The target is a GNAT family N-acetyltransferase from Sphingomonas.

Target sequence: MTIIDDRDNHGKMTHQDMKPDRITFRDECPADAAVIRRAHASHWRAPPGFDLPAALLAPLLDQQHRLQERHIAATHPGADRRMIITDGVAVGRICLNRDARPWQIVDFALVVDAQGLGIGRAVLNAVKDEAARAGAAILLEVARDNARAQAFYHRAGFGPAGGDSGTHFRLMWSIG

Starting minibinder sequence: MSFTYRNGSFTPEERREVIENLLDIYKYTGDEDRVIDLVEYLFAGHDELEEVKREVREGIRRMR

In silico complex, binder last:
């Protein structure tokens, strides 16, 4: 599970709900592959004390992206693959599996230029509104080494769901 | 996305690609221990971790 955006916009933030109508969704198409690859790459977290030049890192990130896409297709073939649109531009993707209860956020990533602007929070709020209307909880998995994403989901009201793996925590959000 | 590889996540062809990428990193660093540290990070908890380490070490040996 890839995620964004634990930095607030430093503008006026006291009443800063980003409204869902400032973002829209559309279905993914083959032309979106480059945006999705960039979104996945923007969440790379270097191991402590380890740096690579971009030219050596890029093949690792390409492979990680391709493996993630194959994993999603194999394990969640019915998931909604939604491009996240702001100001008419695709800036990321969320994959949402609604085939069962709870719903599952399978993948969620933004390109670097869209991070830190409240877009991730607005997307998550829109999905929570959909889930609430459907009477569904939301489940996701977040990597144990991804503290930024963990903090983002905890601030959004997700808590422990149990059934963690050696590599991921499982988090759940429910109405009420 | 996680950067740690999942068990069962790649075909033999994809695994060979991973090994080739790691050997390219060795060509840059010149430092086997550093490359093995990266393998341990990427394959943390993976059933094939020790086999990948052996293959990387063998690949490095063939370059020397």
């Amino acid at each position: 599970m890839t995620i964004i955006d634990d930095r607030d916009n430093h503008g006026k933030m006291t009443h800063q709900d980003m409204k869902p109508d400032r973002i829209t969704f559309r279905d993914e198409c083959p032309a979106d592959a480059a945006v999705i690859r960039r979104a996945h790459a923007s969440h790379w977290r270097a191991p402590p004390g380890f740096d690579l030049p971009a030219a050596l890192l890029a093949p690792l990130l390409d492979q990680q992206h391709r493996l993630q896409e194959r994993h999603i297709a194999a394990t969640h073939p019915g998931a909604d693959r939604r491009m996240i649109i702001t100001d008419g531009v695709a800036v990321g993707r969320i994959c949402l599996n609604r085939d069962a209860r709870p719903w599952q956020i399978v993948d969620f990533a933004l390109v670097v230029d869209a991070q830190g602007l409240g877009i991730g929070r607005a997307v998550l709020n829109a999905v929570k509104d959909e889930a609430a209307r459907a009477g569904a909880a939301i489940l996701l998995e977040v990597a144990r080494d991804n503290a930024r994403a963990q903090a983002f989901y905890h601030r959004a009201g997700f808590g422990p769901a149990g059934g963690d793996s050696g590599t991921h925590f499982r988090l759940m959000w429910s109405i009420g | 996305m996680s950067f740690t590889y999942r068990n069962g996540s790649f075909t033999p062809e994809e695994r060979r690609e991973v090994i080739e990428n790691l050997l390219d990193i060795y060509k840059y660093t010149g430092d086997e221990d550093r490359v093995i540290d990266l393998v341990e990070y990427l394959f943390a908890g993976h059933d094939e971790l020790e086999e990948v380490k052996r293959e990387v070490r063998e690949g490095i040996r063939r370059m020397r």

All structures and binding effects described here are predictions from computer-modelled interfaces, not measurements.

The first trial makes the substitution Tyr5Phe in the binder's N-terminal loop, where the tyrosine rests against target Gln64 and Leu67. Predicted binding is reduced. Phenylalanine keeps the same neighbours, and binder Asn21 gains contact with target Leu60, but binder Tyr41 loses its hydrogen bond to target Asp145. The missing hydroxyl may matter at this partly polar site, although the local contacts do not show how.

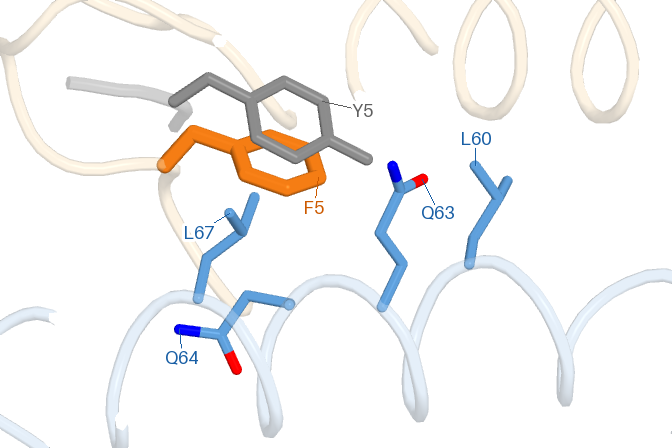
Tyr5Phe beside target Leu60, Gln63, Gln64 and Leu67, with the old side chain gray, the new one orange and target residues blue, as in all the close-ups. Each close-up shows one of several predicted models, with close polar atoms joined by dashes; the text counts only contacts that most of the models share.

Val18Ala shortens a side chain in the binder's first helix that lies against target Gln63. The design ranks higher than the start, and Ala18 is carried forward in the current lead. Alanine only grazes Gln63, so the gain does not come from added contact here. It may leave more room for the polar glutamine, and it also suits a helix better than β-branched valine does.

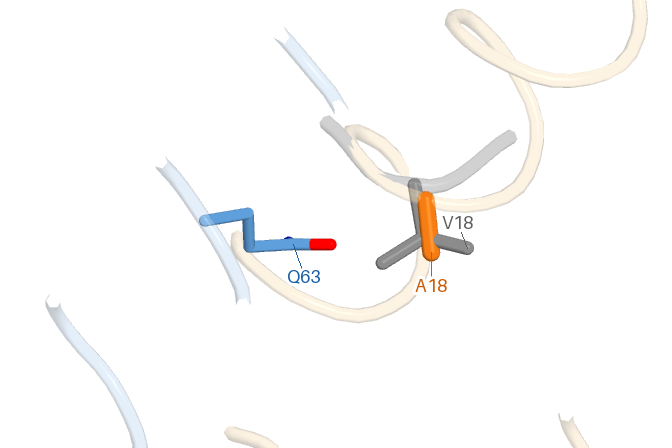
Val18Ala with target Gln63.

In the binder's second helix, Arg34 hydrogen-bonds to the backbone of target Gly49, and the next trial tests Arg34Phe. The calculation disfavors it. The ring meets target Phe50 and Leu52, but the binder shifts, and its Phe3 loses contact with target Trp44, Leu61 and Gln64. Phenylalanine cannot donate a hydrogen bond, and its hydrophobic contacts apparently do not make up for that loss and the altered pose.

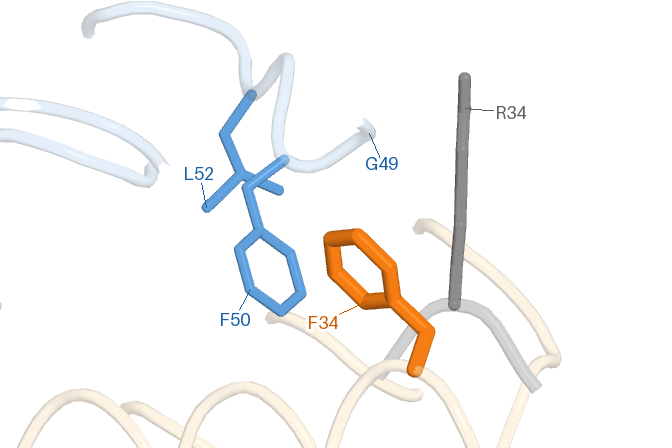
Arg34Phe with target Gly49, Phe50 and Leu52.

Tyr5Trp returns to the binder's N-terminal loop. In the current lead, Tyr5 hydrogen-bonds to target Gln63 as well as touching Gln64 and Leu67. Predicted binding is weaker with tryptophan, which retains only the Leu67 contact. Binder Arg6 gains a salt bridge to target Glu141, while binder Phe3 loses its hold on Leu61 and Gln64. Since both a smaller and a larger aromatic fare worse, tyrosine's particular combination of size and hydroxyl seems to suit the site.

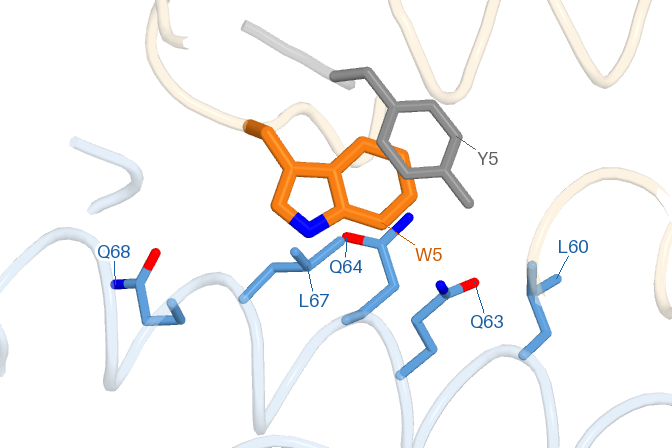
Tyr5Trp with target Leu60, Gln63, Gln64, Leu67 and Gln68.

Next, Arg6Leu removes the charge from the adjacent binder residue, which leans on target His71. Predicted binding is essentially unchanged, and the substitution is not kept. Leucine contacts target Leu67 instead, while binder Tyr5 loses its interactions with Gln63 and Gln64. The loop seems able to trade one set of contacts for another at little cost.

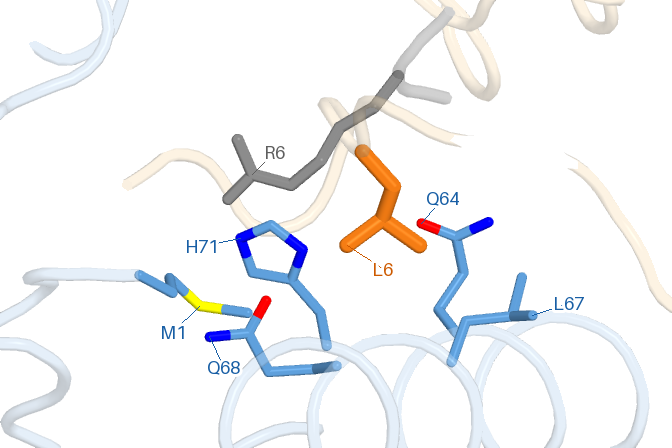
Arg6Leu with target Met1, Gln64, Leu67, Gln68 and His71.

Ile25Val trims a carbon from a residue in the binder's first helix that sits against target Leu52. This substitution is predicted to strengthen binding, and it joins Ala18 in the current lead. Valine preserves the Leu52 contact. Elsewhere, binder Thr4 gains a hydrogen bond to target His168, Tyr5 reaches target His71 and Tyr41 meets target Arg45, while binder Phe3 gives up several contacts. The smaller hydrophobic side chain may let the binder settle more comfortably, though no single contact clearly accounts for the gain.

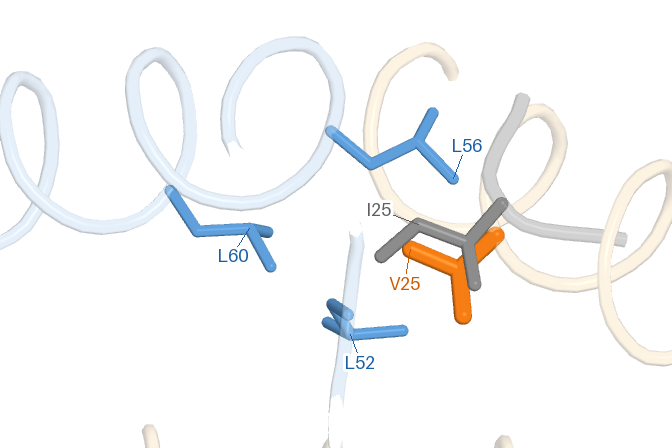
Ile25Val with target Leu52, Leu56 and Leu60.

Binder Arg6 now only brushes target Glu141 and Ser165, and Arg6Lys exchanges it for another positive residue. The design ranks level with the current lead, which is retained. Lysine makes a glancing contact with target His71, and the bond from binder Thr4 to target His168 disappears, as does the contact of binder Phe43 with target Leu67. With both leucine and lysine tolerated, position 6 appears to contribute little.

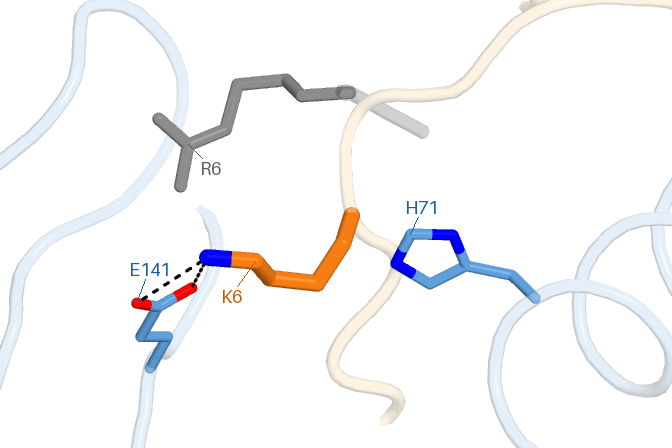
Arg6Lys with target His71 and Glu141, the old binder laid onto the new pose.

Phe43Gln puts a polar side chain at the end of the binder's second helix, where the phenyl ring lies against target Leu67. The result ranks lower. Gln43 forms a backbone hydrogen bond to target Gln64, but the pose shifts, and binder Tyr41 loses both its hydrogen bond and its packing with target Arg45. Glutamine is a poor partner for leucine, yet the Leu67 contact was lost harmlessly in the previous trial, so the wider displacement is the likelier cause.

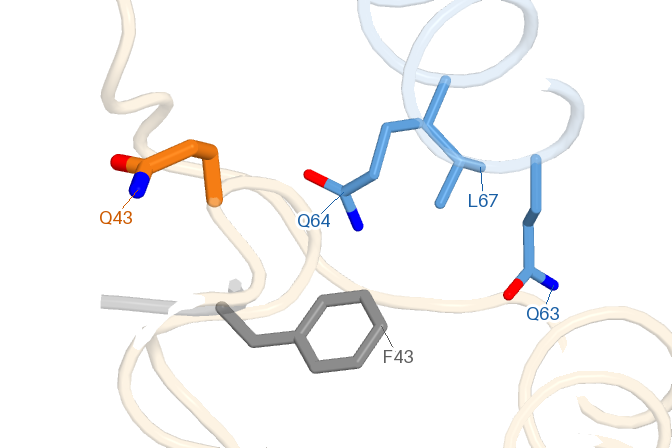
Phe43Gln with target Gln63, Gln64 and Leu67.

The neighbouring binder residue, Leu42, fits against target Trp44, Leu60 and Gln64, and its backbone hydrogen-bonds to Gln64. Leu42Val is predicted to weaken binding. Valine keeps the hydrogen bond and the contacts with Trp44 and Leu60 but no longer packs against Gln64, and the binder's N-terminus finds new partners. The shorter side chain probably fills this largely hydrophobic site less completely.

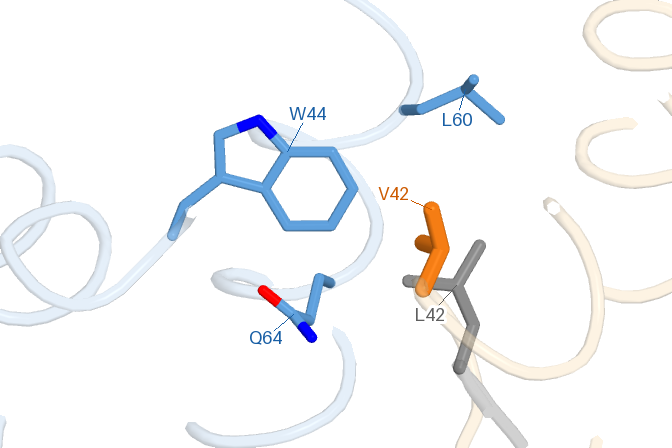
Leu42Val with target Trp44, Leu60 and Gln64.

Glu17, in the binder's first helix, lies alongside target Gln63 and forms a salt bridge with Arg66. With Glu17Trp, predicted binding is much weaker. The indole spreads over target Asp62, Gln63 and Arg66, but the salt bridge is gone, and binder Glu14 and Phe43 lose contact with target Leu67. On this polar stretch of helix, a broad aromatic surface appears to be no replacement for a complementary charge.

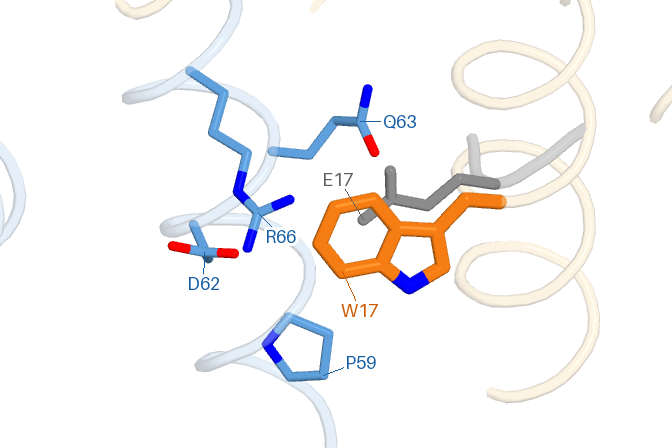
Glu17Trp with target Pro59, Asp62, Gln63 and Arg66.

Glu17Lys reverses the charge of the same binder residue, the partner of target Gln63 and Arg66. The calculation strongly disfavors it. Lysine hardly reaches Gln63 and cannot pair with the arginine, and the contacts that binder Phe3 regains with target Leu61 and Gln64 do not compensate. The loss of the acid is the likely cause, perhaps compounded by repulsion between positive charges.

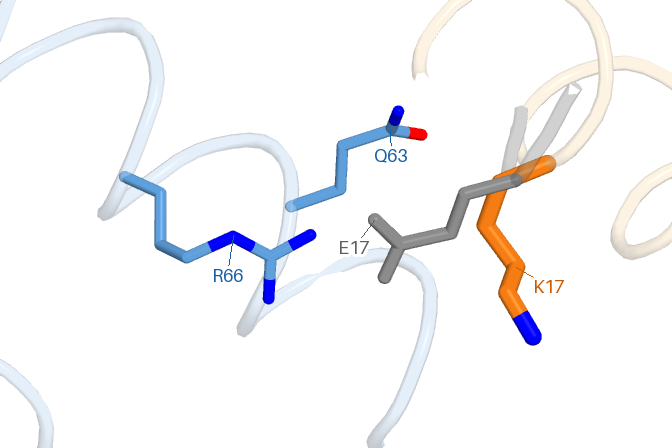
Glu17Lys with target Gln63 and Arg66.

Near the binder's N-terminus, Phe3 makes only marginal contact with target Gln64 in the current lead, and Phe3Met gives it a more flexible side chain. Predicted binding stays about the same, so the substitution is set aside. Methionine lies against a different patch, target Val106 and Asp107. Such a move without consequence suggests that this end of the binder is loosely placed.

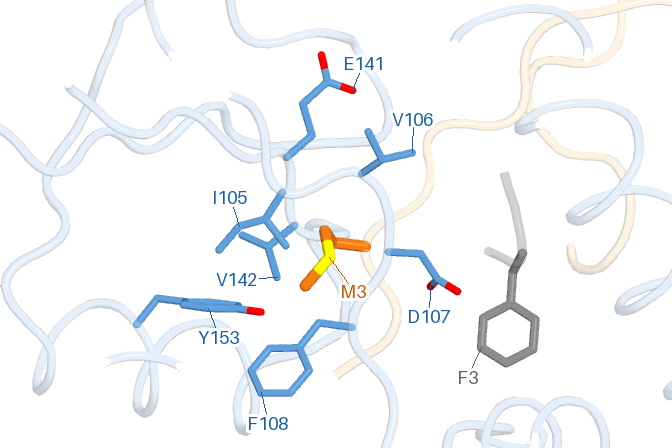
Phe3Met with target Ile105 to Phe108, Glu141, Val142 and Tyr153, the old binder laid onto the new pose.

Leu22Lys introduces a charge in the binder's first helix, at a residue that just skims target Leu60. The ranking hardly moves, and the current lead stands. Lys22 and binder Asn21 both contact Leu60, whereas binder Leu42 no longer does. Lysine's hydrocarbon stem can lie on a leucine while its amino group stays in solvent, which may explain the tolerance.

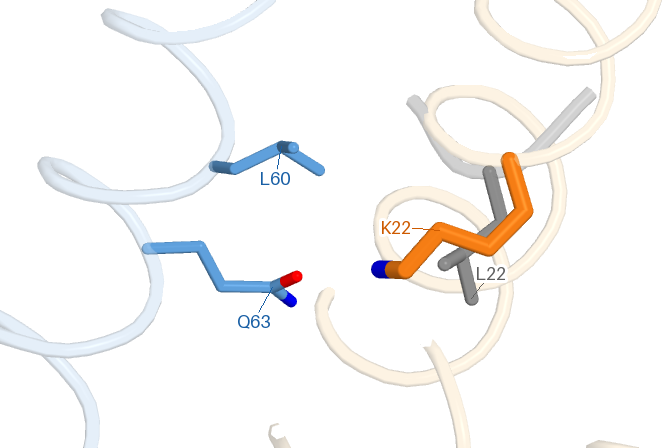
Leu22Lys with target Leu60 and Gln63.

Binder Glu14, also in the first helix, forms a salt bridge with target Arg70, touches Leu67 and makes a backbone hydrogen bond to Gln63. Glu14Lys ranks far lower than the current lead. The lysine loses these interactions and places its positive charge close to target Arg66, while binder Glu17 loses its packing against Gln63. The substitution seems to turn attraction into repulsion at the target's pair of arginines.

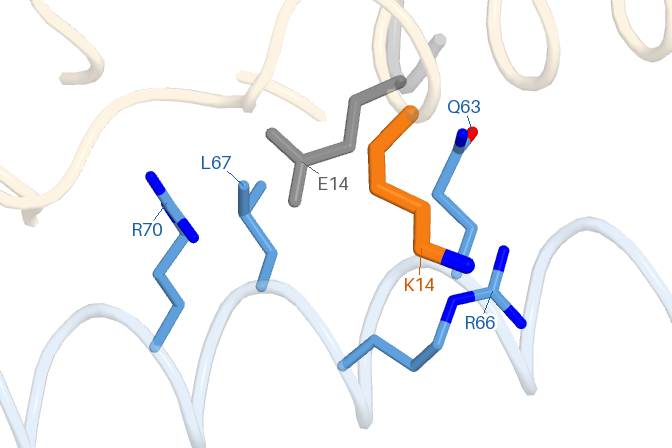
Glu14Lys with target Gln63, Arg66, Leu67 and Arg70.

Asp24Glu lengthens an acidic residue in the binder's first helix that sits at the very edge of target Leu56. It leaves predicted binding about unchanged and is not adopted. Glutamate is just as peripheral, and neither acid has a charged partner on the target. The bond between binder Thr4 and target His168 again vanishes without penalty, suggesting that it carries little weight.

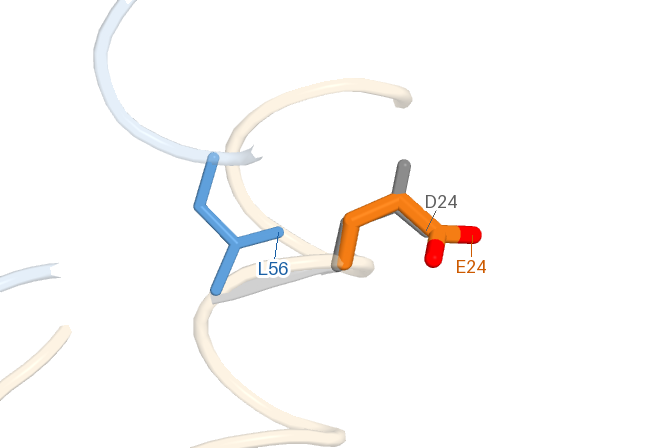
Asp24Glu with target Leu56.

Glu17Arg places a guanidinium group where the binder's glutamate meets target Gln63 and pairs with Arg66. Predicted binding is sharply reduced. Arginine makes only faint contact with Gln63, and the binder's Tyr5 and Tyr41 lose packing against target His71 and Arg45, respectively. Tryptophan, lysine and arginine all remove the salt bridge and all rank far lower, which points to the missing negative charge as the common cause.

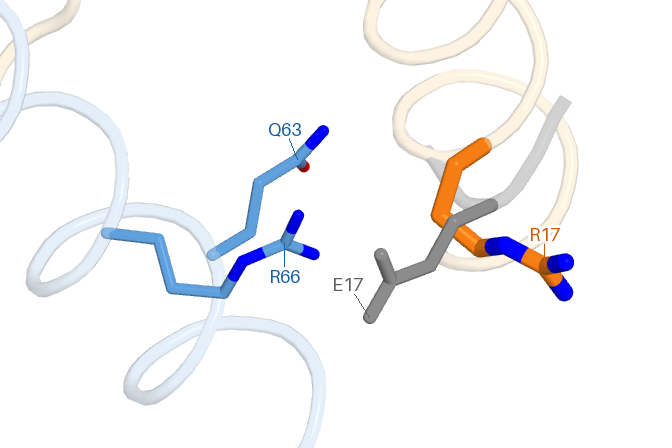
Glu17Arg with target Gln63 and Arg66.

In the loop leading into the binder's first helix, Phe10 covers target Leu67, and Phe10Glu replaces the ring with an acid. The design ranks lower. Glutamate only grazes Leu67 and Arg70 and forms no salt bridge, and binder Glu14 also loses contact with Leu67. An acid near the arginines is apparently not enough, and this position seems better used to shield the leucine.

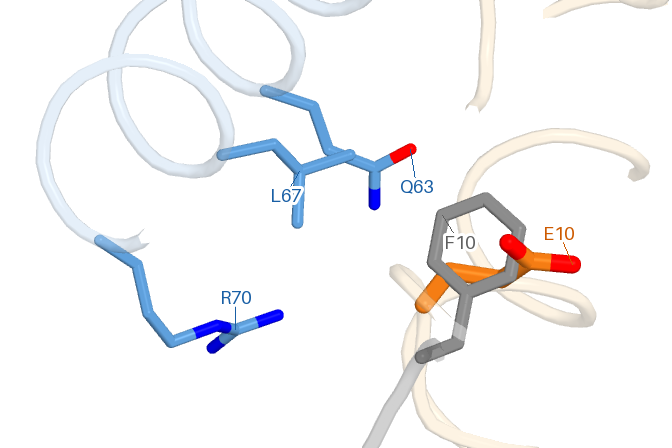
Phe10Glu with target Gln63, Leu67 and Arg70.

Glu14Asp shortens the binder side chain at the position that engages target Gln63, Leu67 and Arg70. The calculation shows no real preference, and glutamate stays in the current lead. Aspartate reproduces the backbone hydrogen bond, the leucine contact and the salt bridge, with some contacts exchanged elsewhere. Set beside the lysine result, this suggests that charge matters more than length at position 14.

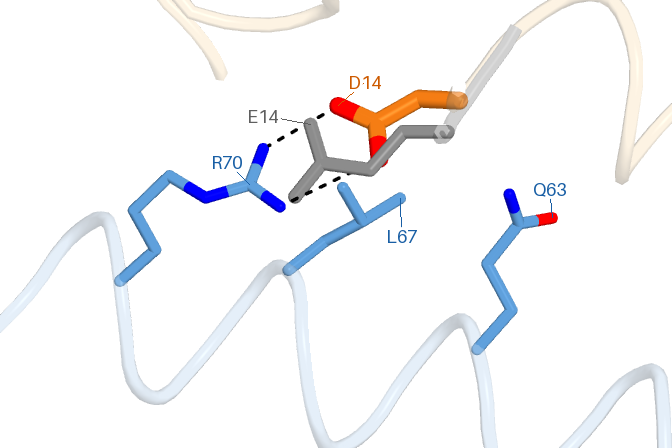
Glu14Asp with target Gln63, Leu67 and Arg70.

Ala44Leu enlarges a binder residue in the loop after the second helix, where alanine is only just in contact with target Thr167. Predicted binding is weaker. Leucine brushes target Arg144, Asp145, Gly166 and Thr167 without settling against any of them, and binder Tyr41 loses its packing with target Arg45. This polar surface probably offers no pocket for the added hydrophobic bulk.

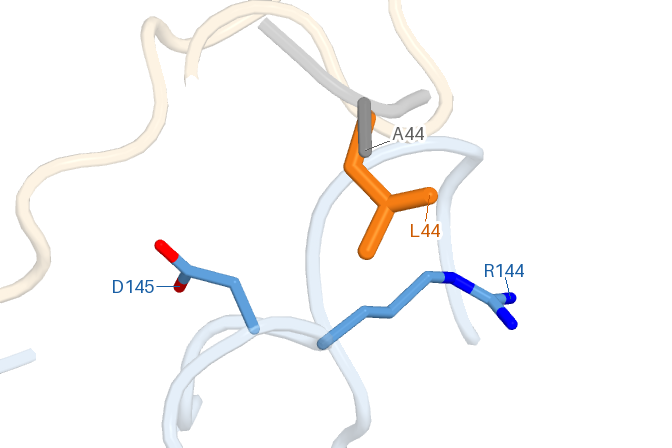
Ala44Leu with target Arg144 and Asp145, the old binder laid onto the new pose.

The best design overall carries Val18Ala and Ile25Val. It ranks higher than the start, and its interface is predicted with confidence.

Final sequence: MSFTYRNGSFTPEERREAIENLLDVYKYTGDEDRVIDLVEYLFAGHDELEEVKREVREGIRRMR

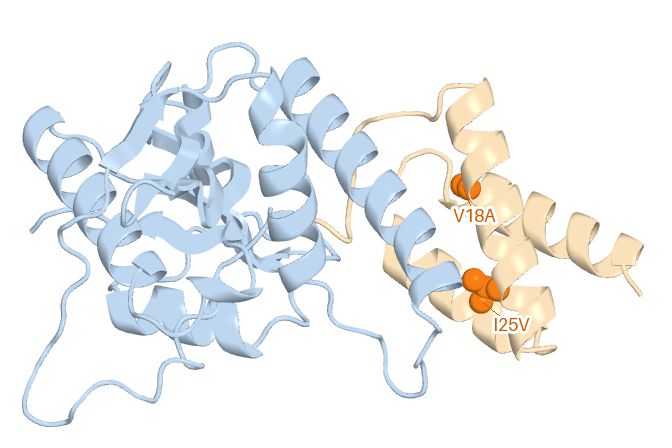
The final complex, with the target pale blue, the binder pale orange and the side chains that differ from the start as orange spheres.

Above all, the predictions favor acids at binder positions 14 and 17, facing target Arg70 and Arg66. Glutamate or aspartate serves at 14, and glutamate was best at 17. Positive charge at either position, or tryptophan at 17, carries the largest predicted penalties.

Around these salt bridges, the calculation favors hydrophobic side chains of fitting size: Phe10 and Phe43 against target Leu67, Leu42 against target Trp44, Leu60 and Gln64, and tyrosine rather than another aromatic at binder position 5. It prefers smaller residues at binder positions 18 and 25, with alanine near target Gln63 and valine against target Leu52. At the target's loop, binder Arg34 is favored over phenylalanine and hydrogen-bonds to the Gly49 backbone. Binder Tyr28, Leu38 and Tyr41 also line this region in the model, but were not varied.

Binder positions 3, 6, 22 and 24 tolerate the substitutions tried. The predictions argue against polar replacements for the binder's Phe10 and Phe43, against shortening its Leu42, and against hydrophobic bulk at its position 44.